# Side-chain requirements of a minibinder against a spider RPAP2 homolog

The surface covered by the binder is largely helical, with a hydrophobic centre of leucine, isoleucine and proline side chains and acidic residues at its margins. It belongs to the putative RNA polymerase II subunit B1 CTD phosphatase RPAP2 homolog of *Uloborus diversus*, and the sequence used may represent a single domain of that protein. Binding has not been measured, and every structure and outcome described here is a computational prediction.

Target sequence: MDETEKTRKQMQIFAAREKILKIKKIVFKIIEEMLEKEISEDWFLENCPKLCTTEYEDVIVERSIDRLCGYPLCSNSIKQVKKQIYHICCLDNKVYDLTERKYFCSSECFKASNILKHQLSSLPLYMSCKSF

Starting binder, 69 residues: VKLSKEEKSKIVKEAVKKLIEKRKAKGLKVTKVSEGKDLSELLQYLQNKGISPIEAAVAVHKEFLKILQ

The starting binder engages this surface mainly through its third helix. Binder residues Pro53, Ile54, Glu55, Ala57 and Val58 cover a patch that includes target Leu45, Pro49, Leu73, Ile115, Leu116 and Gln119, while binder His61 and Leu65 lie against target Glu108. From the second helix, binder Leu39 reaches target Ile115. Salt bridges join binder Lys5 to target Asp42 and binder Lys62 to target Glu41.

Each mutant is made from, and compared with, the best design so far, called the incumbent. Initially this is the starting binder.

## Val33Glu

Binder Val33 lies in a loop and has no persistent contact with the target. Replacing it with glutamate is predicted to be harmless but brings no advantage, so the incumbent stands. Glu33 also stays free of the target, although contacts shift along the third helix: binder Val58, for example, gains target Glu41 and Phe44, and binder His61 loses its hydrogen bond to the backbone of target Glu108. A side chain that is not engaged at the interface can probably keep a new charge in water at little cost.

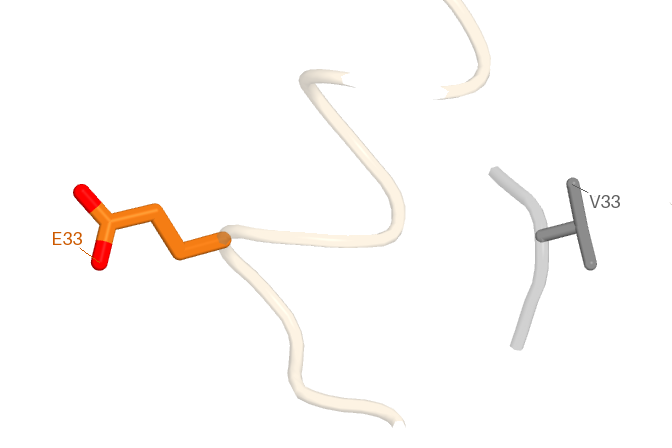
Val33Glu, with the old binder overlaid on the new pose, the old side chain in gray and the new in orange; target residues, blue in the close-ups, are too distant to appear here. The close-ups each come from a single predicted structure, whose polar contacts are dashed; some don't hold up in repeat predictions, and the text doesn't count them.

## Glu55Phe

In the third helix, binder Glu55 rests against target Leu45. A phenylalanine at this position is predicted to weaken binding and is not retained. The ring meets the same leucine and finds no further partner, so the contacts do not explain the loss. One possibility is that the position is partly exposed and suits a charged group better than a hydrophobic ring.

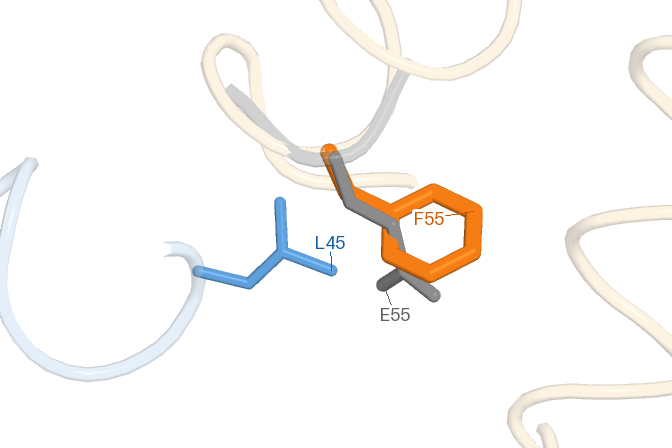
Glu55Phe beside target Leu45.

## Val58Tyr

Binder Val58, about one helical turn further on, sits against target Leu45 and Leu73. Its mutation to tyrosine is predicted to leave binding much the same, and valine stays. Tyr58 preserves both leucine contacts and reaches target Glu41, against which it packs and forms a hydrogen bond. Elsewhere, binder His61 gains target Ile115 but loses its hydrogen bond, while binder Leu39 and Glu55 part from target Ile115 and Leu45, respectively. The gains plausibly just repay the cost of accommodating the ring.

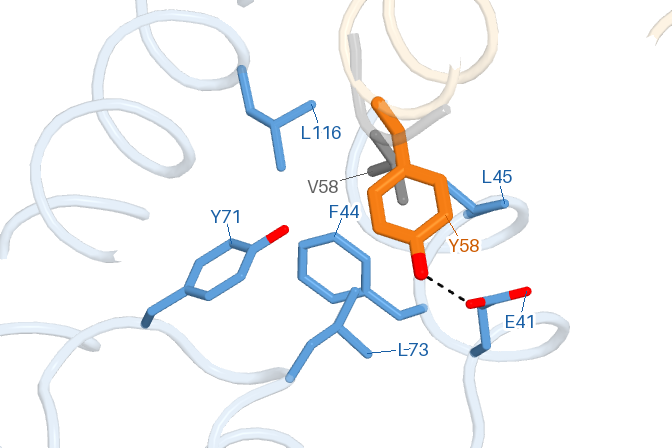
Val58Tyr among target Glu41, Phe44, Leu45, Tyr71, Leu73 and Leu116.

## Val58Thr

Threonine preserves the branched shape of binder Val58 but brings a hydroxyl to the site facing target Leu45 and Leu73. The mutation is predicted to impair binding and is set aside. The mutant cannot be placed reliably on the target, so its contacts are unknown. A hydroxyl on so short a side chain may be held among the leucines, deprived of water and unable to reach a polar partner.

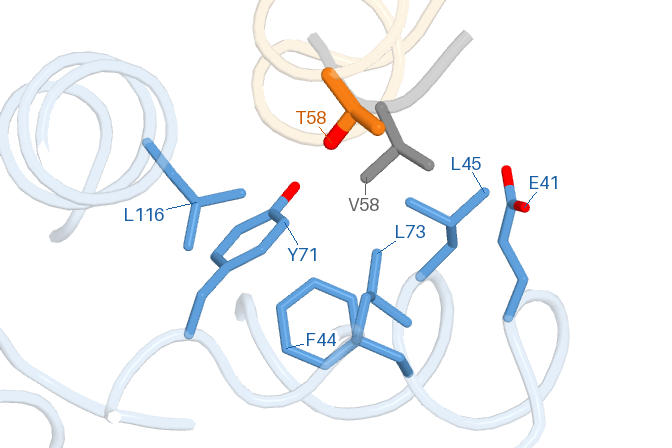
Val58Thr with nearby target residues, including Leu45 and Leu73.

## Ala57Arg

The methyl group of binder Ala57, in the third helix, nestles against target Ile115 and Leu116. Substituting arginine is predicted to be very harmful, and the incumbent keeps alanine. No dependable bound arrangement emerges for this mutant. The helix probably approaches the target too closely here for a long, charged side chain, although this mutation cannot separate the effect of size from that of charge.

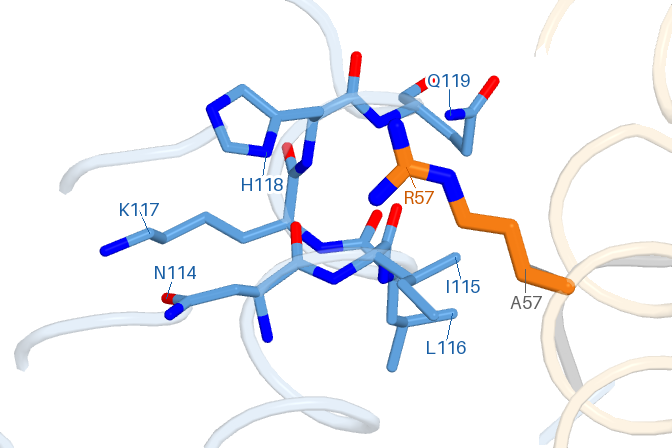
Ala57Arg laid onto the earlier design's pose, beside the target segment from Asn114 to Gln119.

## Glu55Met

This mutant exchanges binder Glu55, the neighbour of target Leu45, for the flexible, uncharged methionine. Binding is predicted to weaken, so glutamate remains. Met55 still touches Leu45 and adds nothing new. As with phenylalanine, greater hydrophobicity goes unrewarded, which suggests that glutamate contributes something besides packing.

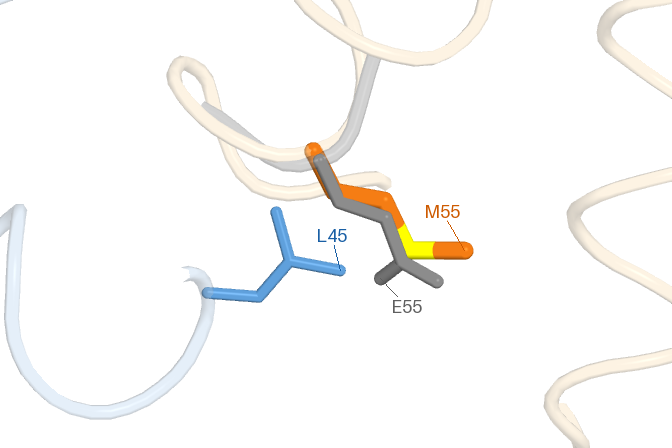
Glu55Met next to target Leu45.

## Val58Trp

Tryptophan, the largest side chain, replaces binder Val58 opposite target Leu45 and Leu73. The change is predicted to impair binding severely and is discarded. The position of the mutant on the target is too uncertain for contacts to be assigned. Since tyrosine is tolerated, an aromatic ring as such is unlikely to be the problem; the broader indole may be unable to fit or to reproduce the compensating hydrogen bond to target Glu41.

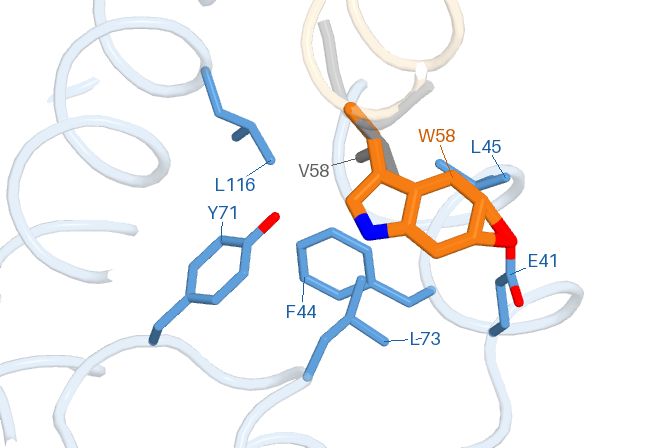
Val58Trp with target Glu41, Phe44, Leu45, Tyr71, Leu73 and Leu116.

## Ile54Leu

Near the start of the third helix, binder Ile54 lies among target Cys48, Pro49, Leu116, Gln119 and Leu120. Conversion to its isomer leucine is predicted to be harmless, though it does not displace the incumbent. Leu54 keeps target Pro49 and Leu116, gives up the others and acquires Leu45. Binder Val58 meanwhile gains target Glu41 and Phe44, and binder His61 trades its hydrogen bond for contact with target Tyr71. The patch appears to accept either branching pattern in a hydrophobic side chain of this size.

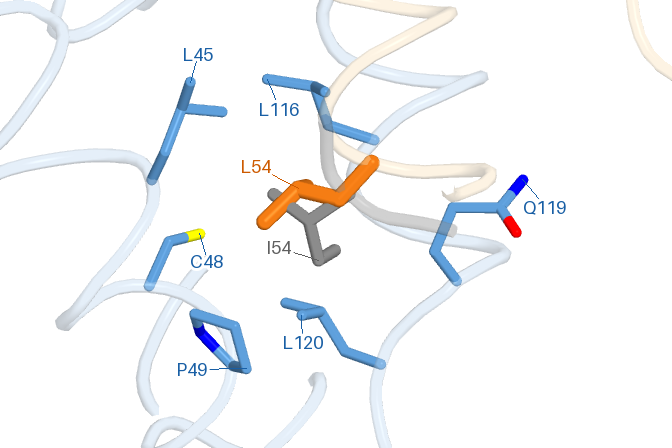
Ile54Leu amid target Leu45, Cys48, Pro49, Leu116, Gln119 and Leu120.

## Val58Met

Here binder Val58, in contact with target Leu45 and Leu73, becomes the longer, unbranched methionine. The mutation is predicted to be harmful, and valine is again retained. Met58 nevertheless keeps both leucines and extends to target Glu41, Phe44 and Leu116, while binder Ile54 gains target Leu45 and loses Leu120. These broader contacts do not account for the outcome. Immobilising a flexible chain, without a hydrogen bond like that of tyrosine in return, may cost more than the packing provides.

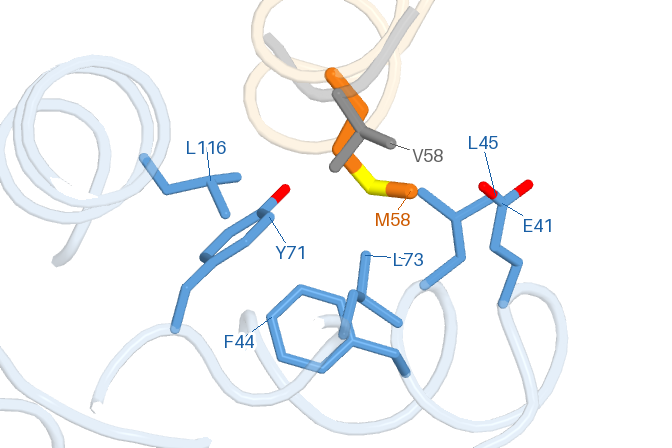
Val58Met and surrounding target residues, among them Glu41, Phe44, Leu45, Leu73 and Leu116.

## Leu68Ile

Binder Leu68, at the far end of the third helix, makes no lasting contact with the target. Changing it to isoleucine is predicted to have little effect, and the incumbent is unchanged. Ile68 is equally unengaged, as might be expected of a conservative exchange outside the interface.

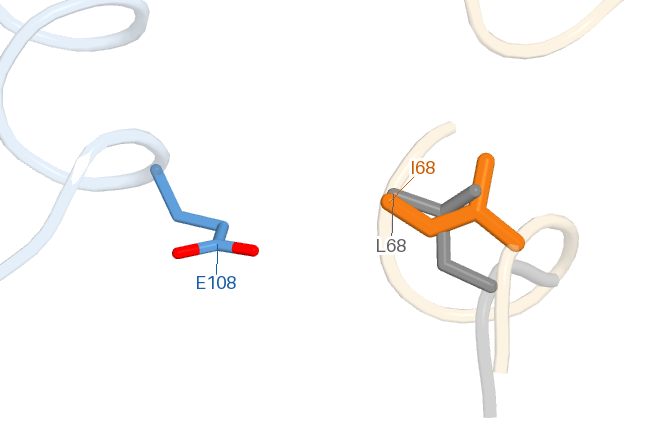
Leu68Ile shown with target Glu108.

## Glu55Gln

Glutamine matches binder Glu55 closely in size and offers target Leu45 the same methylene groups, but it carries no charge. This mutation is predicted to weaken binding and is not adopted. Gln55 maintains the leucine contact. Because aromatic, flexible hydrophobic and neutral polar replacements all keep that contact and all fare worse, the negative charge is the likeliest missing feature. No salt bridge to the target is seen, so the charge may act through solvation or within the binder itself.

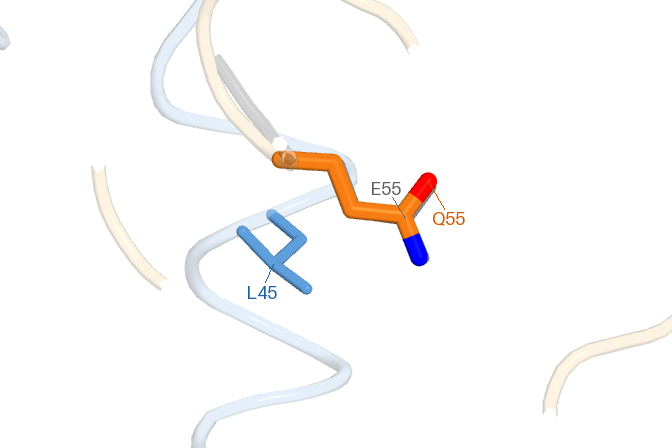
Glu55Gln alongside target Leu45.

## His61Phe

Binder His61, in the third helix, lies against target Glu108 and Ala112 and forms a hydrogen bond to the Glu108 backbone. Phenylalanine in its place is predicted to be neutral for binding, so histidine stays. Phe61 cannot make the hydrogen bond, but it keeps both neighbours and adds target Lys111 and Ile115. Binder Glu35 also forms a salt bridge with target Lys111. Together these additions seem to offset the lost polar interaction.

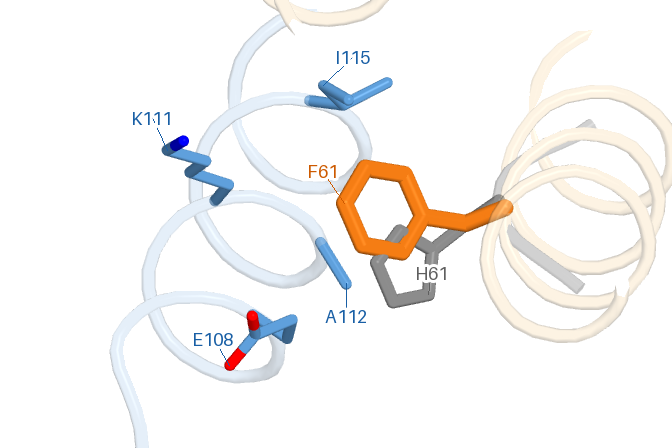
His61Phe with target Glu108, Lys111, Ala112 and Ile115.

## Leu39Met

In the second helix, binder Leu39 leans on target Ile115. Its replacement by methionine is predicted to improve binding, and this mutant becomes the incumbent. Met39 touches the same isoleucine, and the differences appear in the third helix: binder Val58 gains target Glu41, and binder His61 gains target Tyr71 while losing its hydrogen bond. The flexible side chain may let the helices settle more comfortably. Similar shifts occur in neutral mutants, however, so they are not a sufficient explanation.

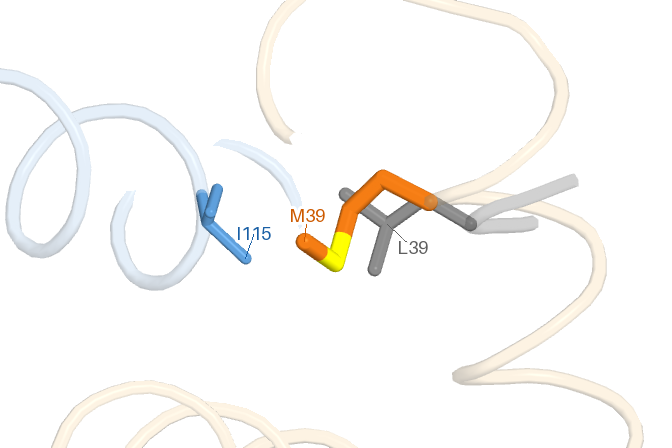
Leu39Met beside target Ile115.

## Lys32Gly

Binder Lys32 is a loop residue with no stable partner on the target. Mutating it to glycine, with Met39 in place, is predicted to strengthen binding, and the new incumbent carries both mutations. Gly32 makes no persistent contact either. Its neighbour Val33, however, now settles against target Lys111, Ala112 and Ile115, while binder Ser34 leaves Lys111. Glycine permits backbone angles that are unfavourable for other residues, and it probably lets the loop turn its valine towards the target helix.

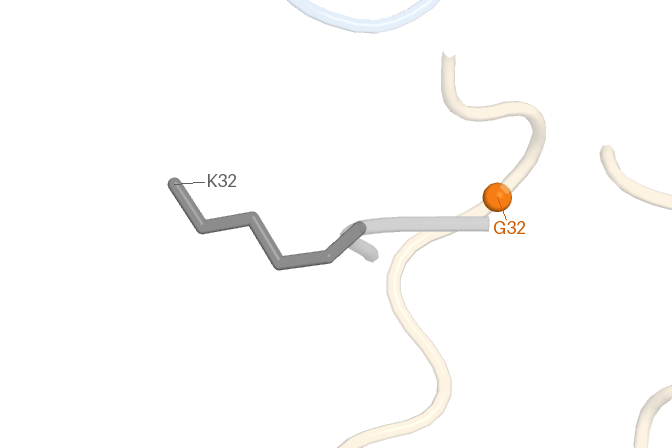
Lys32Gly, with the old binder superposed on the new pose and no target residue near enough to draw.

## Ala59Leu

Binder Ala59 adjoins Val58 in the third helix but has no regular contact with the target. Enlarging it to leucine is predicted to make little difference, and the mutation is not carried forward. Leu59 only grazes target Glu41. The position probably points too far from the binding face for extra hydrophobic bulk to be buried.

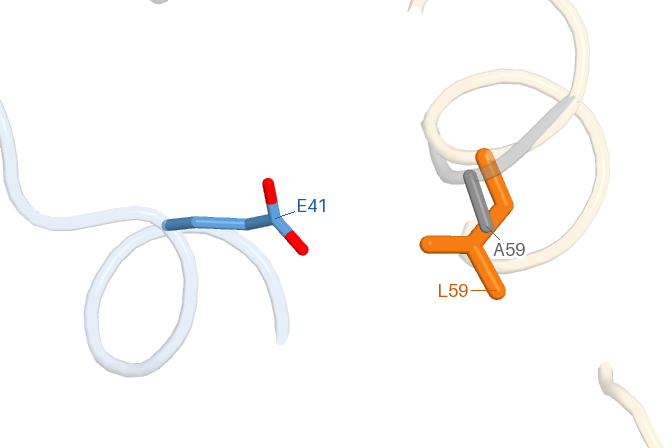
Ala59Leu near target Glu41.

## Val33Glu revisited

In the present incumbent, the binder's loop residue Val33 contacts target Lys111, Ala112 and Ile115. Glutamate at this position is now predicted to impair binding, so valine is kept. Glu33 finds no steady partner on the target. Binder Ser34 moves onto target Ile115, and binder Glu35 loses both its packing against target Asn114 and its hydrogen bond to target His118. The contrast with the same mutation in the starting binder suggests that position 33 becomes sensitive to charge once the loop uses it as a hydrophobic anchor.

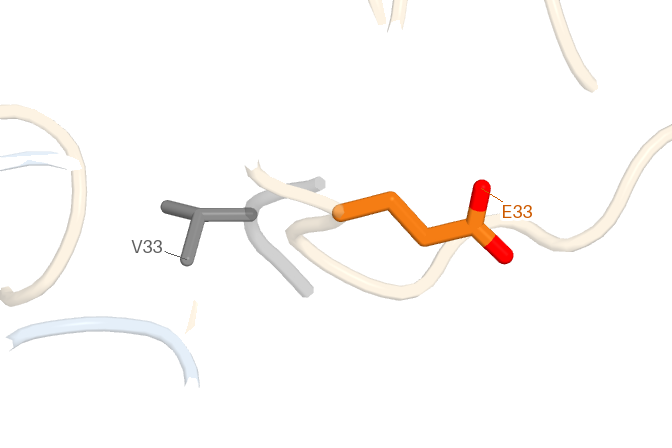
Val33Glu, with the old binder laid over the new pose and no target residue within drawing range.

## The resulting design

The best design combines Leu39Met and Lys32Gly. It is predicted to bind far better than the starting binder, and its interface is modelled with confidence.

Final sequence: VKLSKEEKSKIVKEAVKKLIEKRKAKGLKVTGVSEGKDMSELLQYLQNKGISPIEAAVAVHKEFLKILQ

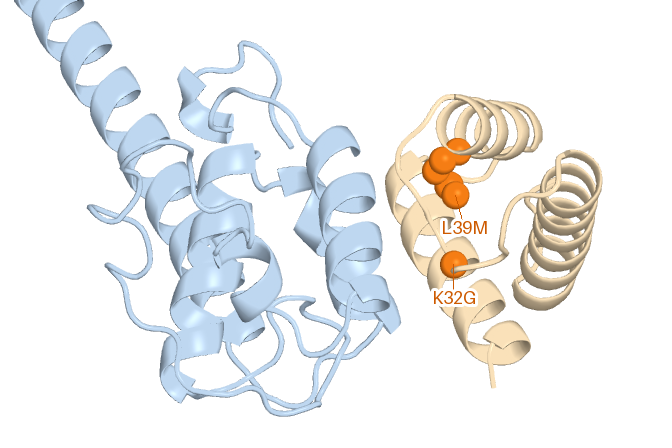
The whole final complex, with the target in pale blue, the binder in pale orange and the sites of Lys32Gly and Leu39Met as orange spheres.

## What the target asks of a binder

The predictions favour a helix that presents compact hydrophobic side chains to the target patch around Leu45, Pro49, Leu73 and Leu116. Binder position 54 accepts isoleucine or leucine, and position 57 strongly prefers alanine to arginine. Valine suits position 58, where tyrosine is tolerated but threonine, methionine and especially tryptophan are best avoided.

Around this core, the predictions favour glutamate at binder position 55 over every uncharged replacement tried, and they allow histidine or phenylalanine at position 61. Binder Lys5 and Lys62 retain their salt bridges to target Asp42 and Glu41, although no mutant tests their value. The hydrophobic substitutions at binder positions 59 and 68 offer no predicted gain.

Finally, the predictions favour fuller coverage of the target helix around Ile115, with methionine at binder position 39, glycine at 32 and valine at 33, and with binder Glu35 reaching target Asn114 and His118. Once the loop lies against this helix, position 33 is best kept hydrophobic rather than acidic.